# Shaping an antibody interface against yeast 5-formyltetrahydrofolate cyclo-ligase

The target is 5-formyltetrahydrofolate cyclo-ligase from baker's yeast (UniProt P40099), an enzyme of folate metabolism.

Target sequence: MATKQLLRRQIKRVINALDYDIIAAESHTISQAVRSLIASANSRRVACYMSMDKGEVTTGEIIKNLFQDGQEVFLPRCTHTSESKHFKLREDHHPHLIFHRMSSLKMVRDLKPQGPYQLKEPEPHIEESDILDVVLVPGVAFDIKTGARMGHGAGYYDDFFQRYKILHEGQKPLLVGLCLMEQVASPIPLEKHDYSMDCIVCGDGSIHWFQ

The binder is an antibody Fv, starting from these heavy and light chains: VH: EVQLVESGGGLVKPGGSLRLSCAASGFTFSDAWMSWVRQAPGKGLEWVGRIKSDYDGGTTDYAAPVKGRFTISRDDSKNTLYLQMNSLKTEDTAVYYCTREGSTEEFMDPGYYYFDYWGQGTLVTVSS VL: DIVMTQSPDSLAVSLGERATINCKSSQSVLYSNNNKNYLAWYQQKPGQPPKLLMYWASTRESGVPDRFSGSGSGAEFTLTISSLQAEDVAIYYCQQYWSTPTFGGGTKVEIK

This is the structural model for those sequences.
């Protein structure tokens, strides 16, 4: 618990000090590697996140490429168990993540920053995802030896993966972590509810696969 | 025990400059987001600006009336918050409070917060 | 900026009686994604700095007596003092932190 929080703060300090040009260059390299990965996997239904202005891999190019390549694109909305129609996994865990289908790049570009965190999120009435082939997963840190991911602490993605598995008879999509080189860390402690990545795509273009 | 002690207030003429300091103790200052809030005599509270921790980028934000004239800085080695006030106007006359923003364990970079600890304040009077 | 409006401007309440302070924001400060209201309450006694009473609309700060409670959601909020004590004579402010922080104009509570 305290070790995770310390590591999270240490990584955030490094990332926040990075020149934007470094983040942009690594994000471009990652976008090319992701494009090739999706093509080679013959994947159609891809969930991706909307990157913040700083502090993580930017996803603008990835989303553009997904539409150009004819993929079905799904973007997340962060919500609360009291506002969700989905079943609750735990009584004391309230973060819920829902993916919604985006019909065009224009629809994505027209999303406006909303709320106190200025998130660009789909409207609640938009068609929700069902089957997904690939989920592109953000995080604060990734362990390229093990596939471990450290999120921001709220458990949005881990809750979604568990709900997805229950709804789809134990099946899960391919989980692809997107990692700046500066977000590589080892060891990353895992807790009971934490999901590991199937692969991690790093800022140097390398792809690390896990069993 | 959390303590915030402001200093540097006084009388200054319009157009002048003044630098306020806030000495912090009883918490890990380098982890904290810090704000300045002011209160004109007999009036309500007005947020002036804030500075984030270095861990969260060390950036500053300012209220519109002071933007471009006031600068917030911090020295983590001295546990001290600063407010540099330039081009002072009579409407800047107030008690200036050093405040600490409440913390959260949210996974996203938070926007703005409430203020969980306040100093005693230092009076700045801008008068000809 | 979000405008915060408090009512009444002042009230006089007998010792041991209930005091009710209202706060209205010009837009909702409820974020449905986390189901939290971005609203705080402060107490400022004469000659003292403000002191945090409540955050997230209804969460009491450590050390605040349980006679203080916060309620409301969205754009309308209430601070209640269930049994007024002499030490509760103060000006009370609400504050939103949905965006650039703004405060209500204050409500002065006095003993009748």
């Amino acid at each position: 618990m305290a070790t995770k929080q310390l590591l999270r703060r240490q990584i955030k300090r490094v990332i926040n000090a990075l020149d934007y040009d470094i983040i942009a260059a690594e994000s471009h390299t990652i976008s090319q590697a992701v494009r090739s990965l999706i093509a080679s996997a013959n994947s159609r239904r891809v969930a991706c996140y909307m990157s913040m202005d700083k502090g993580e891999v930017t996803t603008g190019e990835i989303i553009k490429n997904l539409f150009q390549d004819g993929q079905e694109v799904f973007l997340p909305r962060c919500t609360h168990t009291s506002e969700s129609k989905h079943f609750k996994l735990r009584e004391d865990h309230h973060p819920h993540l829902i993916f919604h289908r985006m019909s065009s790049l224009k629809m994505v570009r027209d999303l406006k920053p909303q709320g106190p965190y200025q998130l660009k999120e789909p409207e609640p009435h938009i068609e929700e995802s069902d089957i997904l082939d690939v989920v592109l997963v953000p995080g604060v840190a990734f362990d390229i030896k093990t596939g471990a991911r450290m999120g921001h602490g709220a458990g949005y993605y881990d809750d979604f993966f568990q709900r997805y598995k229950i709804l789809h008879e134990g099946q899960k999509p391919l989980l692809v972590g997107l990692c700046l080189m500066e977000q590589v860390a080892s060891p990353i402690p895992l807790e009971k509810h934490d999901y590991s990545m199937d692969c991690i795509v790093c800022g140097d273009g390398s792809i690390h696969w896990f069993q | 025990e959390v303590q915030l002690v402001e200093s540097g207030g006084g009388l200054v003429k319009p157009g002048g400059s003044l630098r306020l300091s806030c000495a912090a103790s009883g918490f890990t200052f380098s982890d904290a987001w810090m704000s300045w809030v002011r209160q004109a005599p007999g009036k309500g509270l007005e947020w002036v600006g804030r500075i984030k921790s270095d861990y969260d980028g060390g950036t500053t934000d300012y209220a519109a009336p002071v933007k471009g004239r006031f600068t917030i800085s911090r020295d983590d080695s001295k546990n001290t918050l600063y407010l540099q006030m330039n081009s002072l106007k009579t409407e800047d006359t107030a008690v200036y409070y050093c405040t600490r923003e409440g913390s959260t364990e949210e996974f996203m970079d938070p926007g703005y917060y409430y203020f969980d600890y306040w100093g005693q304040g230092t009076l700045v009077t801008v008068s000809s | 900026d979000i405008v915060m409006t408090q009512s009444p401007d002042s009230l006089a309440v007998s010792l041991g009686e209930r005091a009710t302070i209202n706060c209205k924001s010009s837009q909702s400060v409820l974020y449905s994604n986390n189901n939290k209201n971005y609203l705080a309450w402060y107490q400022q006694k004469p000659g003292q700095p403000p002191k945090l009473l409540m955050y997230w609309a209804s969460t009491r700060e450590s050390g605040v007596p349980d006679r203080f409670s916060g309620s409301g959601s969205g754009a309308e909020f209430t601070l209640t003092i269930s049994s007024l004590q002499a030490e509760d004579v103060a000006i009370y402010y609400c504050q939103q932190y949905w965006s650039t922080p703004t405060f209500g104009g204050g409500t002065k509570v006095e003993i009748k």

The site on the target includes a basic helix bearing Arg9, Lys12 and Arg13, a strand from Cys78 to His80, and loops around Tyr117 and His152. Numbering runs sequentially along each chain and follows no antibody scheme.

All structures and binding outcomes here are computed, and none has been checked by experiment. Each round makes one or two swaps in the template, the best design so far, and is judged against it.

## The heavy loops and the light-chain aromatics

Round 1 makes heavy F107I in CDR-H3, where Phe107 rests against target His152. The binder with this swap should bind less avidly than the template, according to the prediction, so Phe107 stays. No reliable pose emerges to show new contacts. A flat ring may suit the histidine better than a branched aliphatic side chain does.

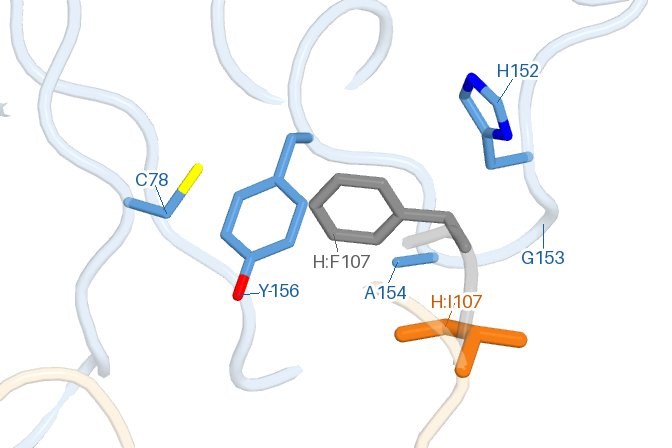
Heavy F107I near target His152, Ala154 and Tyr156, with the old side chain gray, the new one orange and target residues blue. Here and below, any dashes link polar atoms that lie close in one sampled model; the text follows the consensus of the predictions, so the two can differ.

Round 2 combines heavy Y55Q + light Y31M. Heavy Tyr55 lies against target Arg9 and Arg13 and hydrogen-bonds through its backbone to Asn16, while light Tyr31 covers target Gly115, Pro116 and Tyr117. With both swaps present, the binder's hold is predicted to loosen, and the template stands. The variant cannot be placed with confidence. Losing either broad ring could be responsible.

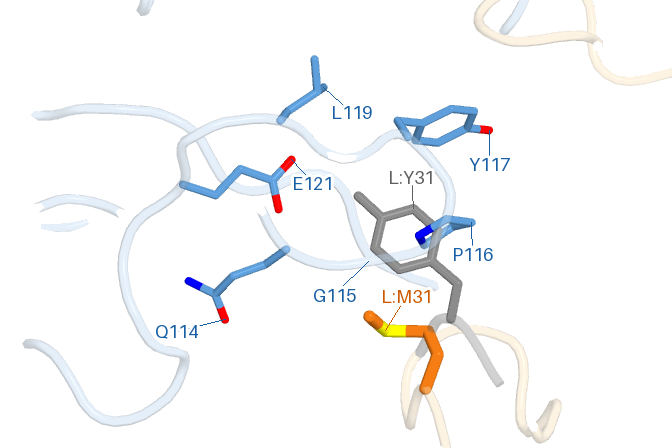
Light Y31M near target Gly115, Pro116, Tyr117 and Leu119.

Round 3 pairs heavy D31Y + light W98I. Heavy Asp31 forms a salt bridge with target Arg9, and light Trp98 sits against target Gly115 and Pro116. Swapping in this pair is expected to leave a weaker binder, so neither change is kept. The new pose is uncertain. The cost may come from the lost charge, the lost aromatic surface or both.

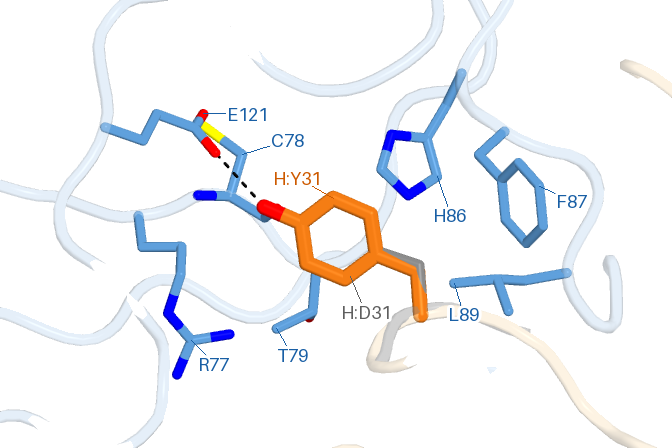
Heavy D31Y, with the old binder laid onto the new pose, near target Arg77, Cys78, Thr79 and Phe87.

## CDR-H3 and CDR-L1 at the strand and neighboring loops

Round 4 makes heavy M108W + light N33S. Heavy Met108 touches target Tyr117 and Leu119. Light Asn33 lies along target Cys78 and Thr79, with hydrogen bonds to Glu121 and the backbones of Cys78 and His80. This form of the binder is predicted to grip more tightly, and it becomes the template.

Heavy Trp108 now meets target Cys78 and Leu119. Light Ser33 keeps both bonds to the strand's backbone, and light Tyr38 gains packing against target Tyr117. The large indole plausibly fills more space while serine suffices at the strand, but this round cannot divide the credit.

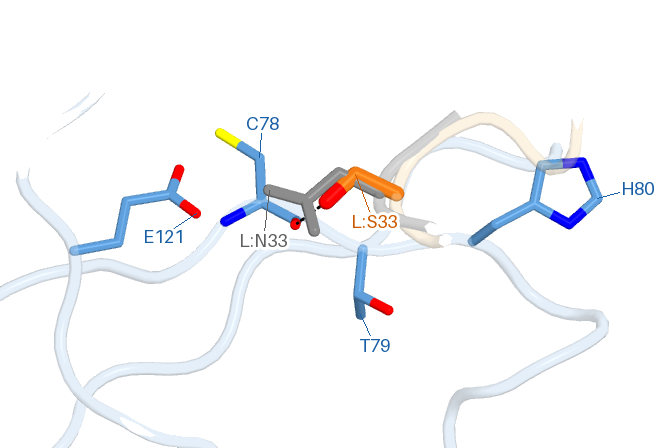
Light N33S beside target Cys78, Thr79, His80 and Glu121.

Round 5 tries heavy F107N, replacing the ring that meets target His152 in the starting design. The swap is predicted to be strongly affinity-lowering and is dropped. There is no dependable pose to inspect. Since both a nonpolar and a polar replacement fall short, the size and shape of phenylalanine probably matter along with its hydrophobicity.

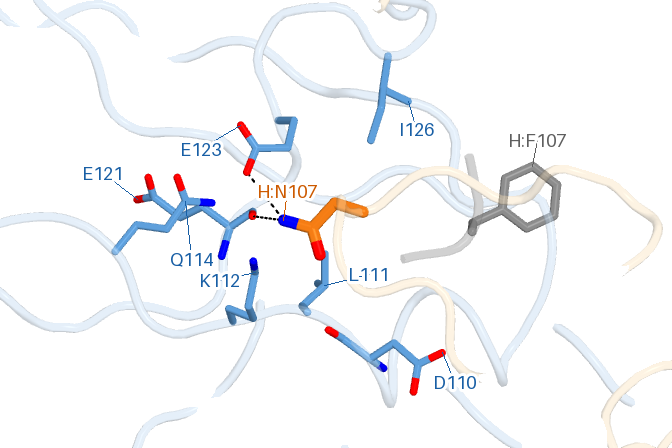
Heavy F107N, with the old binder overlaid on the new pose, near target Asp110, Lys112, Gln114 and Glu121.

Round 6 makes light Y31F, removing only the hydroxyl from the ring that covers target Gly115 to Tyr117. This binder is expected to bind far less avidly than the template, which keeps its tyrosine. Its placement is unresolved, and the contacts do not explain so large a loss, since light Tyr31 shows no hydrogen bond to the target. Even a conservative swap needs checking.

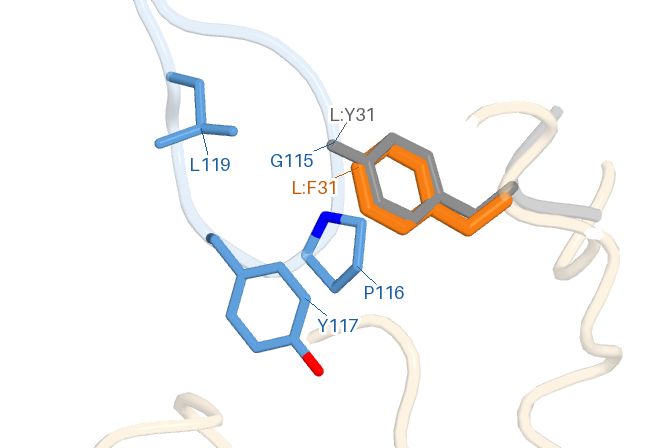
Light Y31F with target Gly115, Pro116, Tyr117 and Leu119.

Round 7 joins light S33N + light Y38E. Ser33 bonds to the backbone of target Cys78 and His80, while Tyr38 presses on target Pro116 and Tyr117 and hydrogen-bonds to the latter. With these swaps present, the modelled hold loosens sharply, and the template is unchanged.

No trustworthy pose results. Light Asn33 is compatible with the starting interface, so suspicion falls on light Glu38, which puts a charge where a ring was packed. The pair alone cannot establish that.

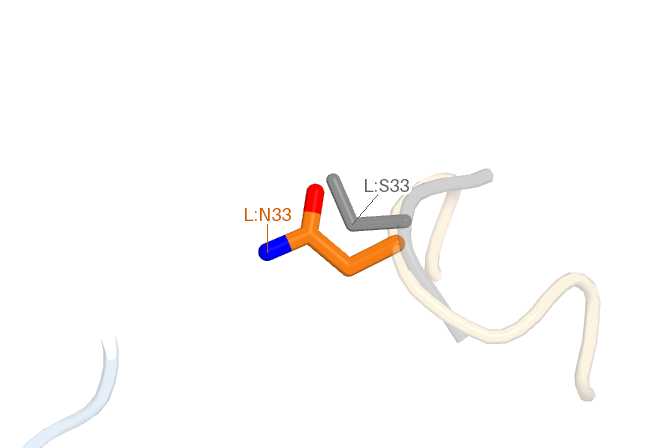
Light S33N, with the old binder laid onto the new pose and no target residues drawn.

Round 8 makes light N34A, at a residue that only grazes target His80. Swapping in alanine is predicted to leave a much weaker binder, so Asn34 remains. The variant has no well-defined pose, and such a marginal contact does not account for the result. Asparagine often supports turns, so it may help shape CDR-L1.

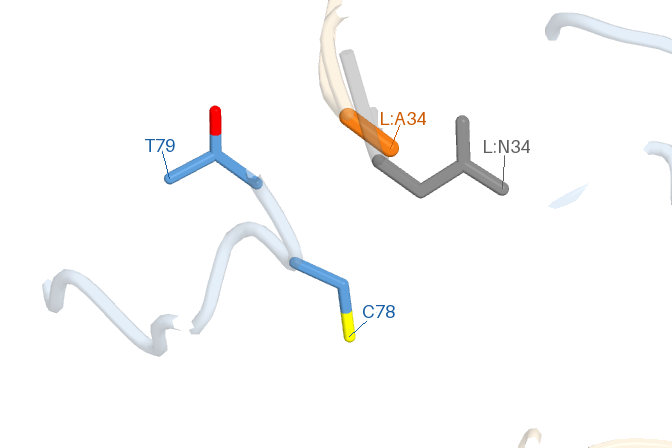
Light N34A, with the old binder superimposed on the new pose, near target Cys78 and Thr79.

Round 9 makes light Y38N alone, replacing the ring against target Pro116 and Tyr117 that also hydrogen-bonds to Tyr117. This form grips far less tightly in the prediction and is set aside. Its contacts cannot be read reliably. Asparagine can form hydrogen bonds, but it probably lacks the reach and surface needed here, a reading that also fits glutamate in round 7.

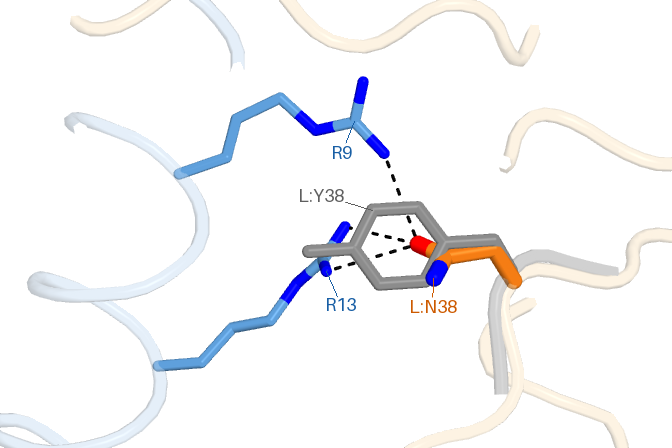
Light Y38N, with the old binder laid onto the new pose, near target Arg9 and Arg13.

## CDR-L3 and CDR-H3 around the target's Tyr117 loop

Round 10 makes light W98Y, where the indole leans on target Gly115 and Pro116. The swap is computed to be slightly affinity-enhancing and enters the template. Light Tyr98 touches the same two residues, so the contacts leave the small gain unexplained. A single aromatic ring seems enough to cover this glycine and proline.

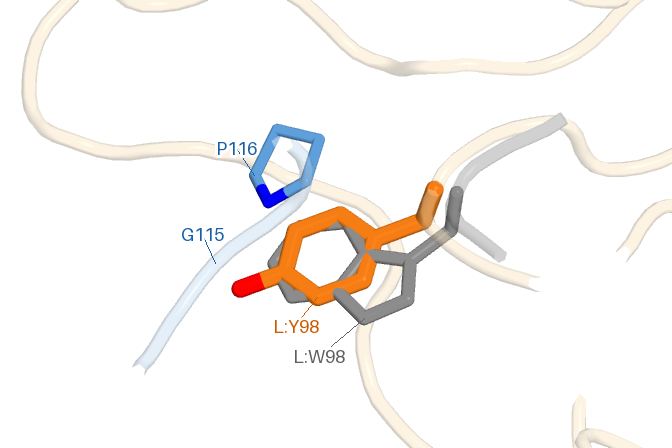
Light W98Y beside target Gly115 and Pro116.

Round 11 makes heavy P110N. Pro110 touches target Tyr117 in the starting design but has no consistent partner in the current template. The binder with this swap is predicted to bind far more avidly, and it becomes the template.

Heavy Asn110 lies against target Tyr117 and hydrogen-bonds to its backbone. Elsewhere, heavy Phe107 gains contact with target Ala154, while light Asn35 loses a hydrogen bond to target Ser82. The likely advantage is an amide that can pair with exposed backbone, as proline's side chain cannot. Releasing proline's constraint may also let CDR-H3 settle better.

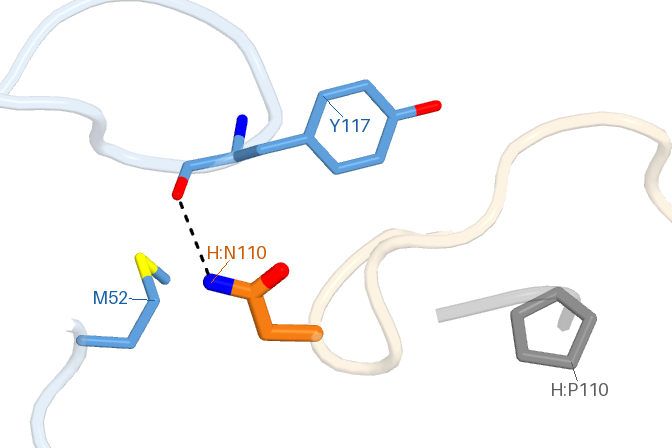
Heavy P110N, with the old binder overlaid on the new pose, near target Met52 and Tyr117.

Round 12 makes heavy W108M, restoring methionine where tryptophan now spans target Cys78, Tyr117 and Leu119. With methionine present, the hold is expected to loosen, so Trp108 stays.

Heavy Met108 reaches only Tyr117, and neighboring Phe107 loses target His152 and Ala154. Gains elsewhere, including a salt bridge from heavy Glu106 to target Lys12, do not compensate. This single swap supports tryptophan in its own right, probably because it bridges the target's strand and loop and helps position Phe107.

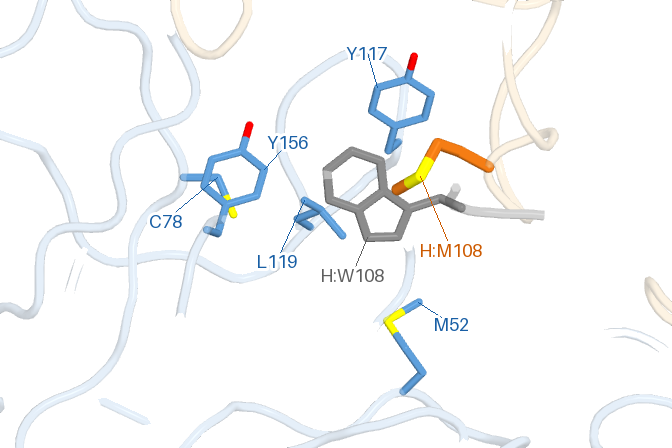
Heavy W108M among target Met52, Cys78, Tyr117, Leu119 and Tyr156.

## The basic helix and the strand

Round 13 combines heavy D31E + heavy Y55D. Asp31 pairs with target Arg9. Tyr55 lies against target Arg9 and Arg13, hydrogen-bonds to Arg9, and bonds through its backbone to Asn16. Swapping in the pair is predicted to leave a slightly weaker binder, and the template stands.

Heavy Glu31 keeps the salt bridge and adds packing against Arg9. Heavy Asp55 forms salt bridges with both arginines and keeps the Asn16 bond, but packs only against Arg9. Some contacts appear elsewhere, while heavy Asp56 loses its bridge to target Lys12 and heavy Phe107 loses target Tyr156. Added charge pairs may not repay the cost of shedding water and losing a ring, though neither swap is tested alone.

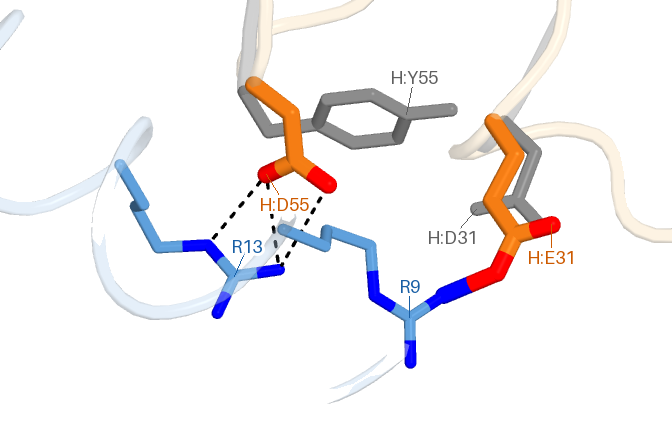
Heavy D31E + heavy Y55D facing target Arg9 and Arg13.

Round 14 makes heavy W108F + light S33N. Trp108 covers target Cys78, Tyr117 and Leu119, and Ser33 bonds to the backbone of Cys78. This form is modelled to grip less tightly and is not kept.

Heavy Phe108 retains Tyr117 and Leu119 but loses Cys78. Light Asn33 keeps the Cys78 bond and adds others to target Arg77, Glu121 and the His80 backbone, while light Ser32 loses its bond to target Glu83. The smaller ring is a plausible cause, in line with round 12, but the asparagine may contribute. More hydrogen bonds at one position do not guarantee a better interface.

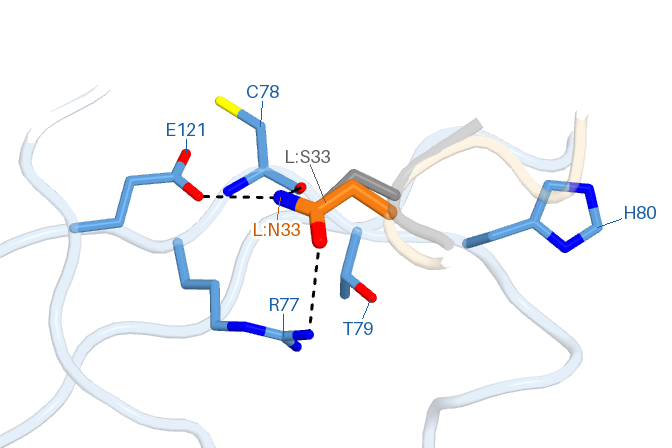
Light S33N beside target Arg77, Cys78, Thr79, His80 and Glu121.

## The interface as a whole

The best design is the template from round 11, carrying heavy M108W + heavy P110N + light N33S + light W98Y. It is predicted to bind far better than the start, with moderate confidence in the modelled interface.

Final sequences: VH: EVQLVESGGGLVKPGGSLRLSCAASGFTFSDAWMSWVRQAPGKGLEWVGRIKSDYDGGTTDYAAPVKGRFTISRDDSKNTLYLQMNSLKTEDTAVYYCTREGSTEEFWDNGYYYFDYWGQGTLVTVSS VL: DIVMTQSPDSLAVSLGERATINCKSSQSVLYSSNNKNYLAWYQQKPGQPPKLLMYWASTRESGVPDRFSGSGSGAEFTLTISSLQAEDVAIYYCQQYYSTPTFGGGTKVEIK

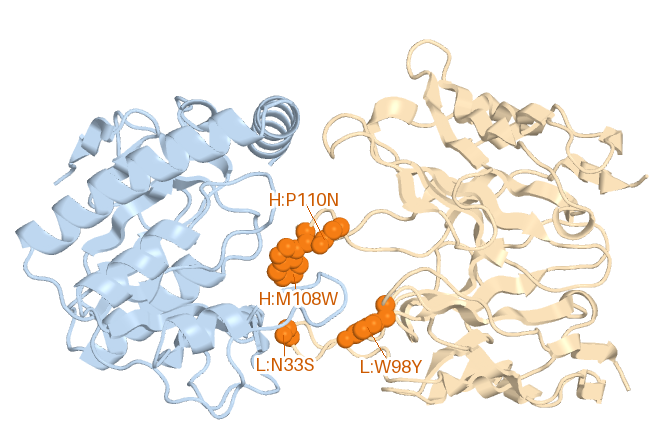
The whole final complex, with the target pale blue, the binder pale orange and side chains that differ from the start as orange spheres.

The predictions favor a binder that surrounds target Gly115, Pro116 and Tyr117 with aromatic rings: tyrosine at light 31 and 38, and tyrosine narrowly over tryptophan at light 98. In CDR-H3 they favor Phe107 against target His152, Ala154 and Tyr156, the broad Trp108 reaching from Cys78 to Leu119, and Asn110 bonding to the backbone of Tyr117.

At the strand, light Ser33 appears sufficient for backbone hydrogen bonding, although its effect is never isolated. At the basic helix, the favored design mixes acidic heavy Asp31 and Asp56 with the ring of heavy Tyr55, and the more acidic variant brings no predicted benefit.

The predictions argue against shrinking heavy 108, removing the ring at heavy 107 or light 38, and trimming light Tyr31's hydroxyl or light Asn34's amide, however little those groups seem to touch.